The target is a CHAD domain-containing protein from Pseudomonadota.

Target sequence: MRLAEYTQRLSELARTVNRWLALAARLDVLRREKVALYAEEVAATLARAAANLATLEVYPNDRPALLSATRELGRIAGYVETIVATLEDHLDGRKRAGVKRRLEHLQPFDLEAAIREFGAFRHARRLASAEGYFRALADTLRA

Starting minibinder sequence: DEELLDILDDLEEEFLEELDRLAERYQRKFAKKHPQYSPEQTRDIVWEMYADYFEAKSNEFQEYLEEVAEEYRRRKRRQ

A model of the two together, with the target as the first chain:
């Protein structure tokens, strides 16, 4: 894995989770706040990762940006898994299994090699798109 | 609507399987032409080389899902 595959699969997953907004709205207030909190955390983490990738596009040897982006991208799967687990009572086993398979595409990878060979600009854009879906989810649940 | 969500999720699972098969086909073609690359390198190169194409396929699929949802809602209004 593979920055291009990671960002593509993340974008697909973000759209899927956002479609489940109606299920999140059926939760009690504590669970709704938990989903909103984690969706905000995913969005903030994606925003920081996108900014770090943008830095790496201009300065490929920026060690702090590389380490931060690697850490940030490594946390996304766990945050999304928490959102899915909070929705669990409203997801059948098929949907849960499907999400679990997709989360496996978000595993850690050699980000430095990917940036050196292919650059980062396309992927910063894709993270920003995924950020938008999670931010919209959080905003809707808190309105 | 839980029924609509089930329909869209089933279609998406099928699409993701098709995307996997498409990506694997391009990986096999690339590996034949460039046997010096490991399977892992081949996967990385193909996903990067065809990134815009795979993204376009996903966007076309999302447009299709929107059409399916609209048709479903149109039929529900008739009931």
């Amino acid at each position: 894995m593979r920055l291009a595959e990671y960002t593509q699969r993340l974008s697909e997953l973000a759209r899927t989770v956002n479609r489940w907004l109606a299920l999140a709205a059926r939760l009690d207030v504590l669970r709704r706040e938990k989903v909103a909190l984690y969706a905000e955390e995913v969005a903030a983490t994606l925003a920081r990762a996108a900014a770090n990738l943008a830095t790496l596009e201009v300065y490929p040897n920026d060690r702090p940006a590389l380490l931060s982006a690697t850490r940030e991208l490594g946390r996304i799967a766990g945050y999304v898994e928490t959102i899915v687990a909070t929705l669990e009572d409203h997801l059948d086993g098929r949907k849960r299994a499907g999400v679990k398979r997709r989360l496996e595409h978000l595993q850690p990878f050699d980000l430095e090699a990917a940036i050196r060979e292919f650059g980062a600009f396309r992927h910063a854009r894709r993270l920003a798109s995924a950020e938008g879906y999670f931010r919209a989810l959080a905003d809707t649940l808190r309105a | 609507d839980e029924e609509l969500l089930d329909i869209l999720d089933d279609l998406e699972e099928e699409f993701l399987e098709e995307l996997d098969r498409l990506a694997e086909r391009y990986q096999r073609k690339f590996a034949k032409k460039h046997p010096q690359y490991s399977p892992e390198q081949t996967r990385d190169i193909v996903w990067e080389m065809y990134a815009d194409y795979f993204e376009a396929k996903s966007n076309e699929f999302q447009e299709y899902l929107e059409e399916v949802a609209e048709e479903y809602r149109r039929r529900k209004r008739r009931q």

All structures and binding outcomes described here were computed, and none was measured.

## Step 1: Q62E

On this prediction, Q62E would make binding weaker. In the binder's second helix, Gln62 had rested against target Arg15, whereas Glu62 formed a salt bridge with target Arg19. Binder Asp9 lost its own bridge to that arginine, and binder Ser58 switched its hydrogen bond from target Arg15 to Gln8. The new charge may simply have competed for an occupied partner. The starting design stayed.

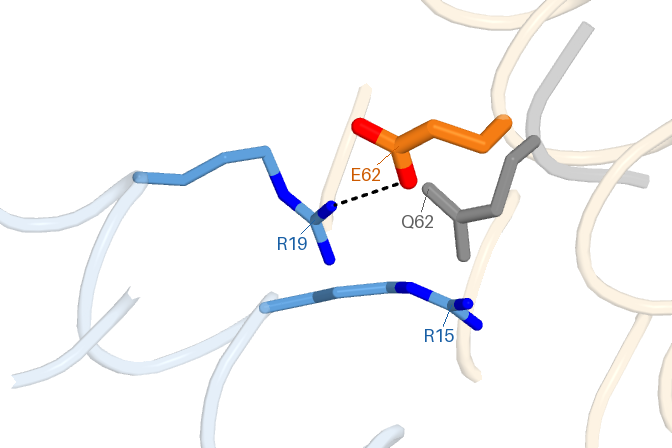
Q62E with target Arg15 and Arg19, showing the old side chain in gray, the new one in orange and target residues in blue. Here and below, any dashes link polar atoms that lie close in one sampled model; the text counts only contacts that most of the models share.

## Step 2: E12Q/W47K

E12Q/W47K likely made a far looser binder and was dropped. Glu12, in the binder's first helix, had hydrogen-bonded to target Thr16 and formed salt bridges with Arg19 and Arg102. Trp47, in the second, had lain against target Glu5, Gln8 and Arg9. The variant could not be placed reliably, and the cost of losing the charge could not be separated from that of losing the ring.

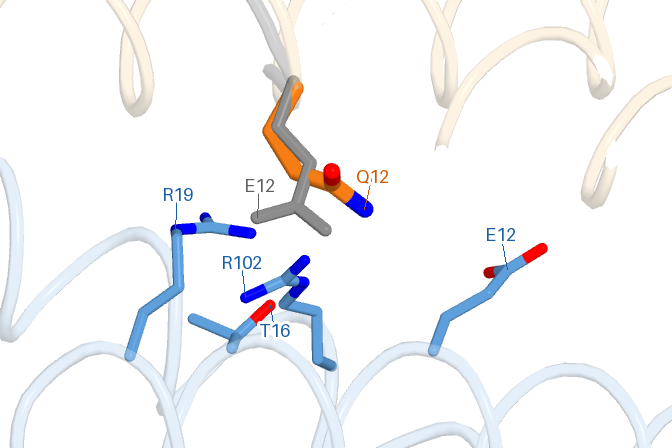
E12Q, with the variant overlaid on the earlier pose beside target Glu12, Thr16, Arg19 and Arg102.

## Step 3: W47N

The model said W47N greatly weakened the interface, so it was discarded. Replacing the tryptophan alone was enough to leave the binding mode uncertain. A small amide probably could not cover target Glu5, Gln8 and Arg9 as the broad indole ring had.

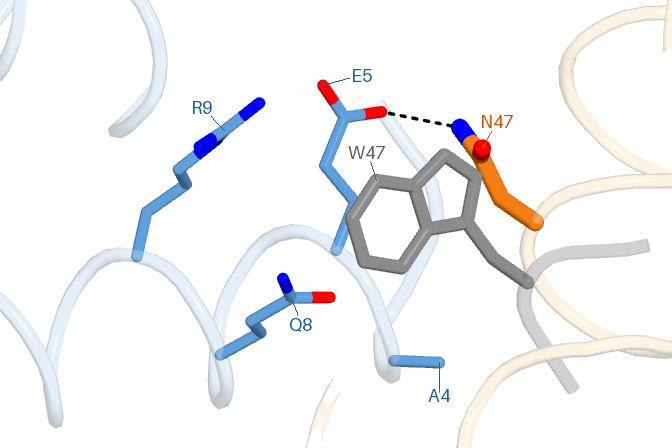
W47N with target Ala4, Glu5, Gln8 and Arg9.

## Step 4: L8Q

L8Q was predicted to make binding stronger, and this became the best design so far. Leucine and glutamine at this first-helix position both leaned on target Arg19, so the contacts offered no clear explanation. A polar amide may be a better neighbor for that charged side chain.

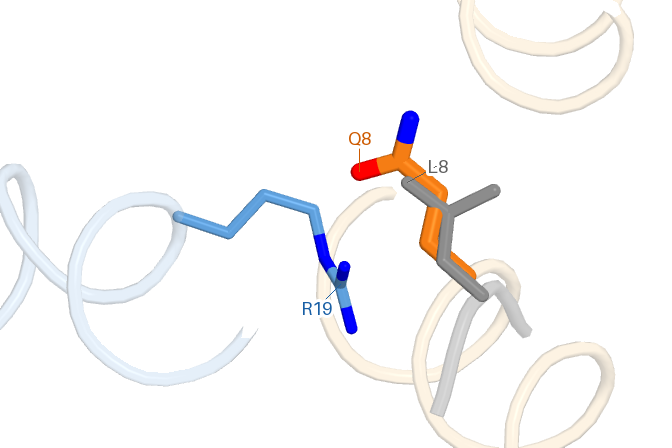
L8Q beside target Arg19.

## Step 5: E12T

E12T likely gave a looser binder than the best design so far and was not kept. Binder Thr12 hydrogen-bonded to target Arg19, but the glutamate's salt bridges to Arg19 and Arg102 were gone, as was its contact with Thr16. Threonine seemed to lack both the charge and the reach for this site.

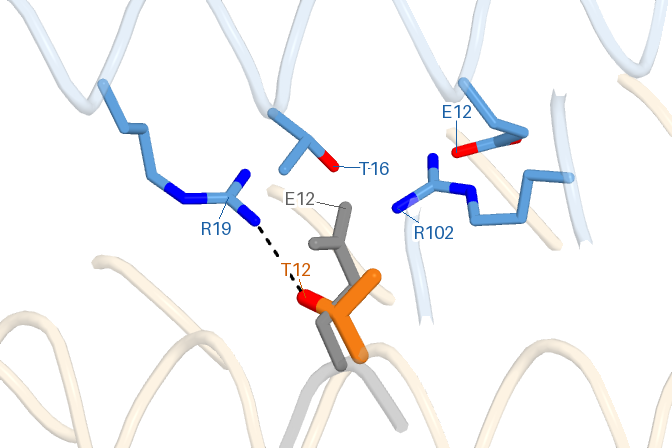
E12T with target Glu12, Thr16, Arg19 and Arg102.

## Step 6: Q62M

According to the model, Q62M weakened the interface, so binder Gln62 stayed. Methionine lay against target Arg15 just as glutamine had. The contacts did not explain the loss, though a neutral polar group may suit this spot better than a hydrophobic or acidic one.

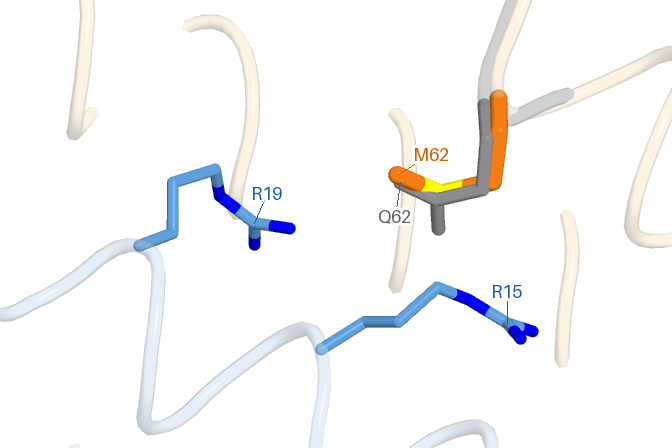
Q62M near target Arg15 and Arg19.

## Step 7: D44E

On this prediction, D44E would leave binding about the same, and it was not adopted. Asp44, in the binder's second helix, had only grazed target Met1 and Arg2. The longer glutamate settled against target Arg2 and Phe118 but also approached Glu117, so charge repulsion may have cancelled the extra packing.

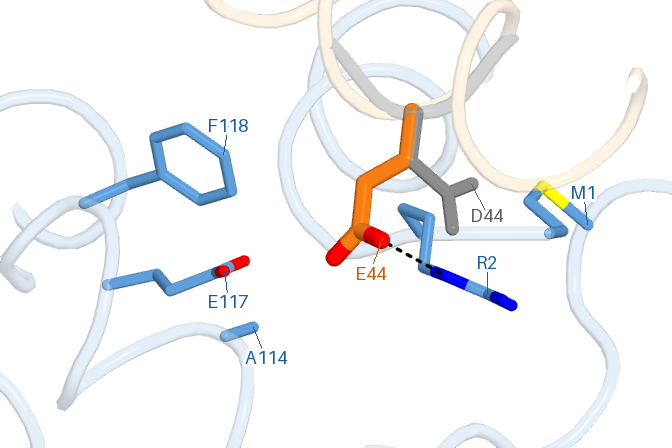
D44E with target Met1, Arg2, Ala114, Glu117 and Phe118.

## Step 8: F15Y/D44A

F15Y/D44A likely made a tighter binder, and both substitutions were carried forward. In the binder's first helix, Phe15 had made no lasting contact, while Tyr15 brushed target Gln8 and Glu12. Binder Ala44 sat against target Met1 and Phe118, and binder Phe54 gained a backbone hydrogen bond with target Gln8. A methyl group plausibly suited the nonpolar Met1 and Phe118 better than a carboxylate, but this step could not apportion the credit.

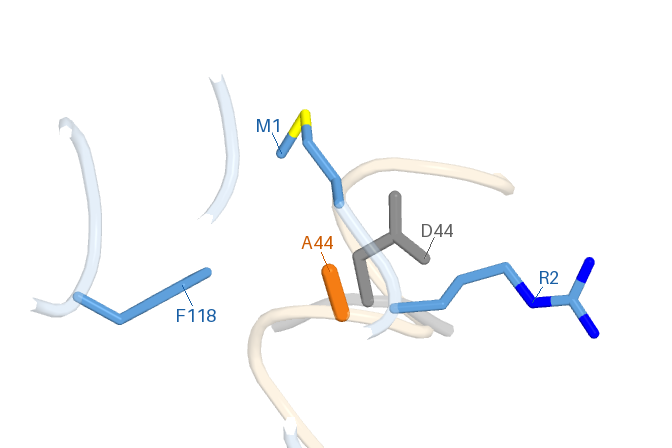
D44A with target Met1, Arg2 and Phe118.

## Step 9: E12T

The model said E12T weakened the interface in the updated design too, and it was rejected. Threonine again offered only a hydrogen bond to target Arg19 in place of the glutamate's network, and binder Gln8 also lost contact with that arginine. The changes elsewhere had apparently not made binder Glu12 dispensable.

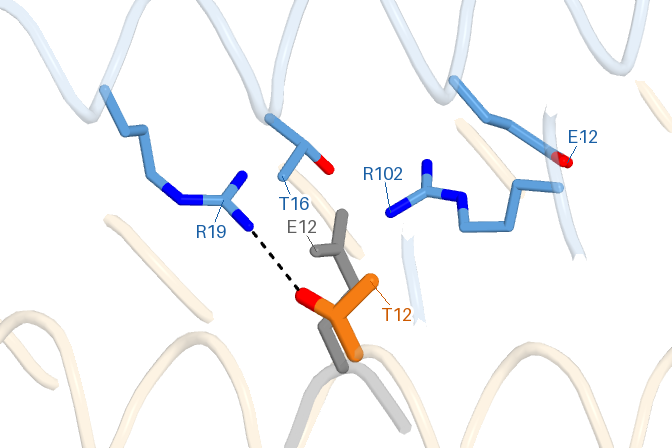
E12T among target Glu12, Thr16, Arg19 and Arg102.

## Step 10: E13I/L16Y

E13I/L16Y was predicted to make binding weaker, and neither first-helix substitution was kept. Binder Ile13 leaned on target Arg94, where Glu13 had paired with Arg101. Binder Tyr16 retained leucine's contact with target Arg102, added a hydrogen bond to it and reached target Glu12, to which binder Tyr15 now hydrogen-bonded. However, binder Glu48 lost its salt bridge to target Arg122. The lost charge pairs may have outweighed the gains, though neither substitution was tested alone.

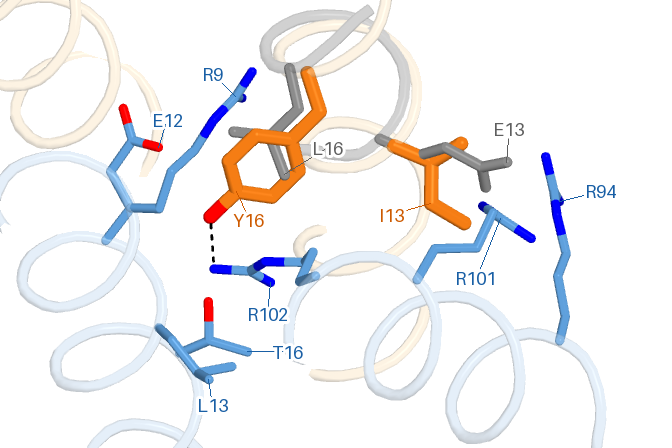
L16Y and E13I with target Arg9, Glu12, Leu13, Thr16, Arg94, Arg101 and Arg102.

## Step 11: E12D

E12D likely made the binder far looser, so glutamate stayed. Aspartate still hydrogen-bonded to target Thr16 and bridged Arg19 and Arg102. Its packing shifted from Thr16 to Arg19, and binder Glu13 even gained a salt bridge to target Arg102. These contacts did not account for so large a loss. Perhaps the shorter side chain held the same partners only in a strained geometry.

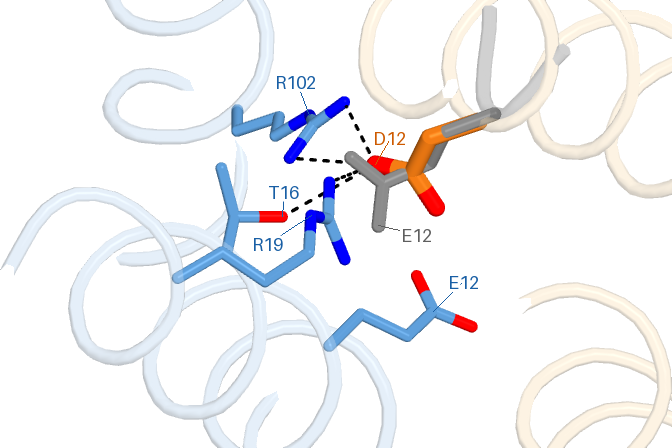
E12D with target Glu12, Thr16, Arg19 and Arg102.

## Step 12: K29E

In the model, K29E left the interface intact with no clear gain, and it was not taken up. Neither side chain at this first-helix position made persistent contact with the target, which probably explains why reversing the charge mattered so little.

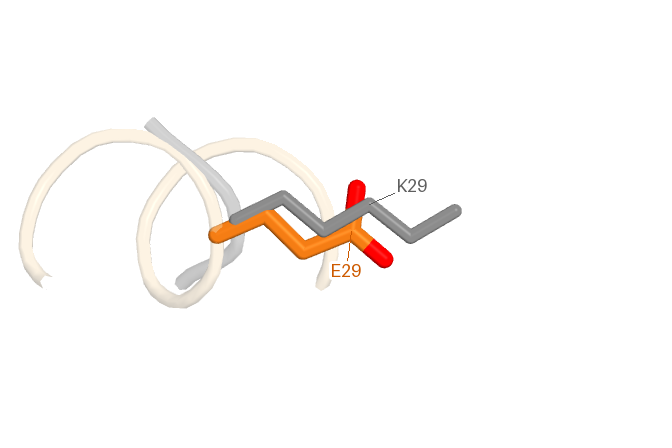
K29E, with no target residue near enough to be drawn.

## Step 13: E55H

On this prediction, E55H would make little difference to binding, and Glu55 remained in the binder's second helix. Histidine rested on target Arg126 in place of the glutamate's salt bridges to Arg125 and Arg126, and binder Glu13 lost its bridge to target Arg101. Either those charge pairs contributed little or the ring's packing compensated.

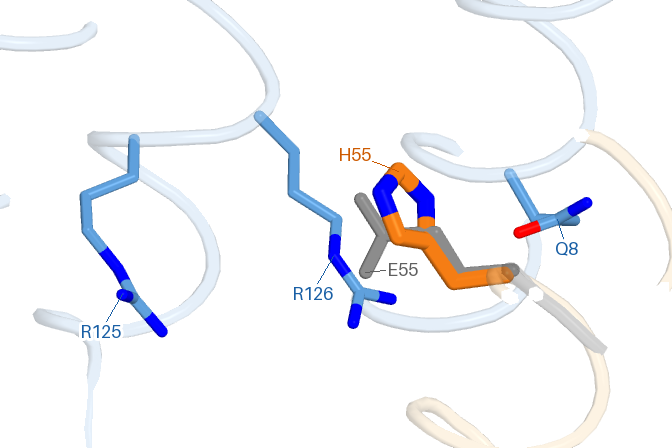
E55H with target Gln8, Arg125 and Arg126.

## Step 14: E12D/A44D

E12D/A44D likely gave a far looser binder and was discarded. Binder Asp12 repeated the contacts of step 11, with binder Glu13 again bridging to target Arg102. The restored Asp44 touched target Met1 but not Phe118, and binder Glu2 stopped packing against target Arg26. Since E12D alone had already caused a large predicted loss, this said little about A44D.

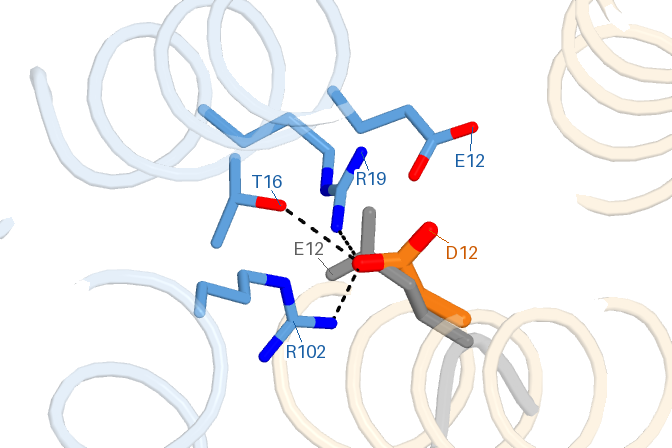
E12D in the double variant, with target Glu12, Thr16, Arg19 and Arg102.

## Step 15: L5M/Q8L

The model said L5M/Q8L weakened the interface, and the pair was dropped. In the binder's first helix, Leu5 had nestled against target Arg19 and Leu23. Met5 kept Leu23 but traded Arg19 for Trp20 and Lys95. Binder Leu8 still touched target Arg19, while binder Glu2 lost its packing against target Arg26. Undoing the gain of step 4 could explain the result, so methionine's own effect remained unclear.

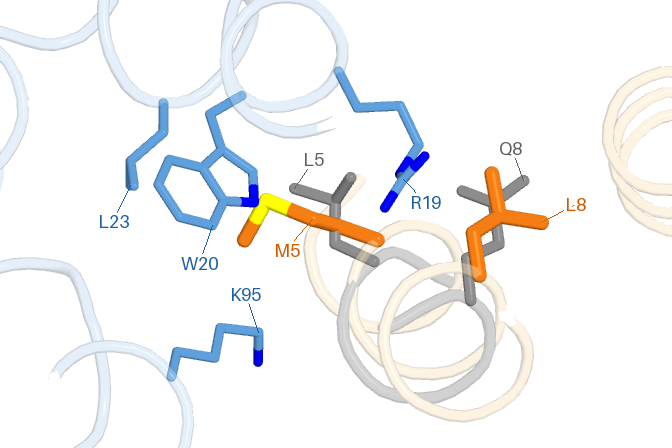
L5M and Q8L with target Arg19, Trp20, Leu23 and Lys95.

## Step 16: L19E

L19E was predicted to make binding stronger and was kept. Leu19, in the binder's first helix, had only skimmed target Gln8 and Glu12. Glutamate hydrogen-bonded to target Gln8 and formed a salt bridge with Arg9, apparently outweighing its closeness to the like-charged target Glu12. Binder Phe54 and Glu55 gained packing against target Gln8 and Arg126, respectively, while binder Glu2 lost its packing against target Arg26.

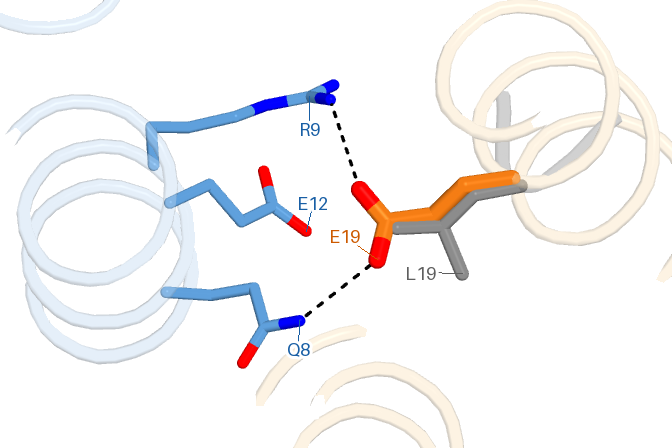
L19E with target Gln8, Arg9 and Glu12.

## The final design and what the target favors

The best design overall carried L8Q/F15Y/L19E/D44A. It was predicted to bind far better than the start, with a confidently modelled interface.

Final sequence: DEELLDIQDDLEEEYLEEEDRLAERYQRKFAKKHPQYSPEQTRAIVWEMYADYFEAKSNEFQEYLEEVAEEYRRRKRRQ

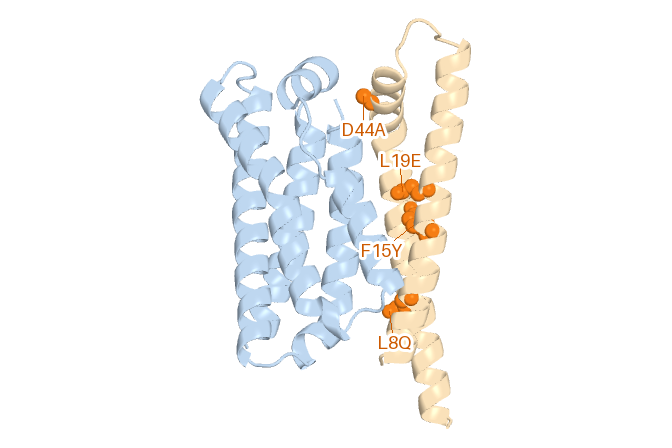
The final complex, with the target in pale blue, the binder in pale orange and side chains that differ from the start as orange spheres.

The predictions favored a binder that met this arginine-rich surface with well-placed acids and a broad aromatic ring. The most sensitive binder positions tested were Glu12, spanning target Thr16, Arg19 and Arg102, and Trp47, covering target Glu5, Gln8 and Arg9. Binder Asp9, Asp20, Glu48 and Asp52 were among the acids supplying further salt bridges, though they were never varied.

Around that core, the predictions preferred glutamine at binder positions 8 and 62, beside target Arg19 and Arg15, and glutamate at binder position 19, within reach of target Arg9. They also favored a small Ala44 next to target Met1, in combination with binder Tyr15. Binder positions 29 and 55 tolerated the substitutions tried.

The changes to avoid, on these predictions, were shortening or neutralizing binder Glu12, removing the Trp47 ring, putting methionine at position 62, and the pairs E13I/L16Y and L5M/Q8L. Negative charge was not favored everywhere either: a new glutamate helped at position 19, made little difference at 29 and hurt at 62.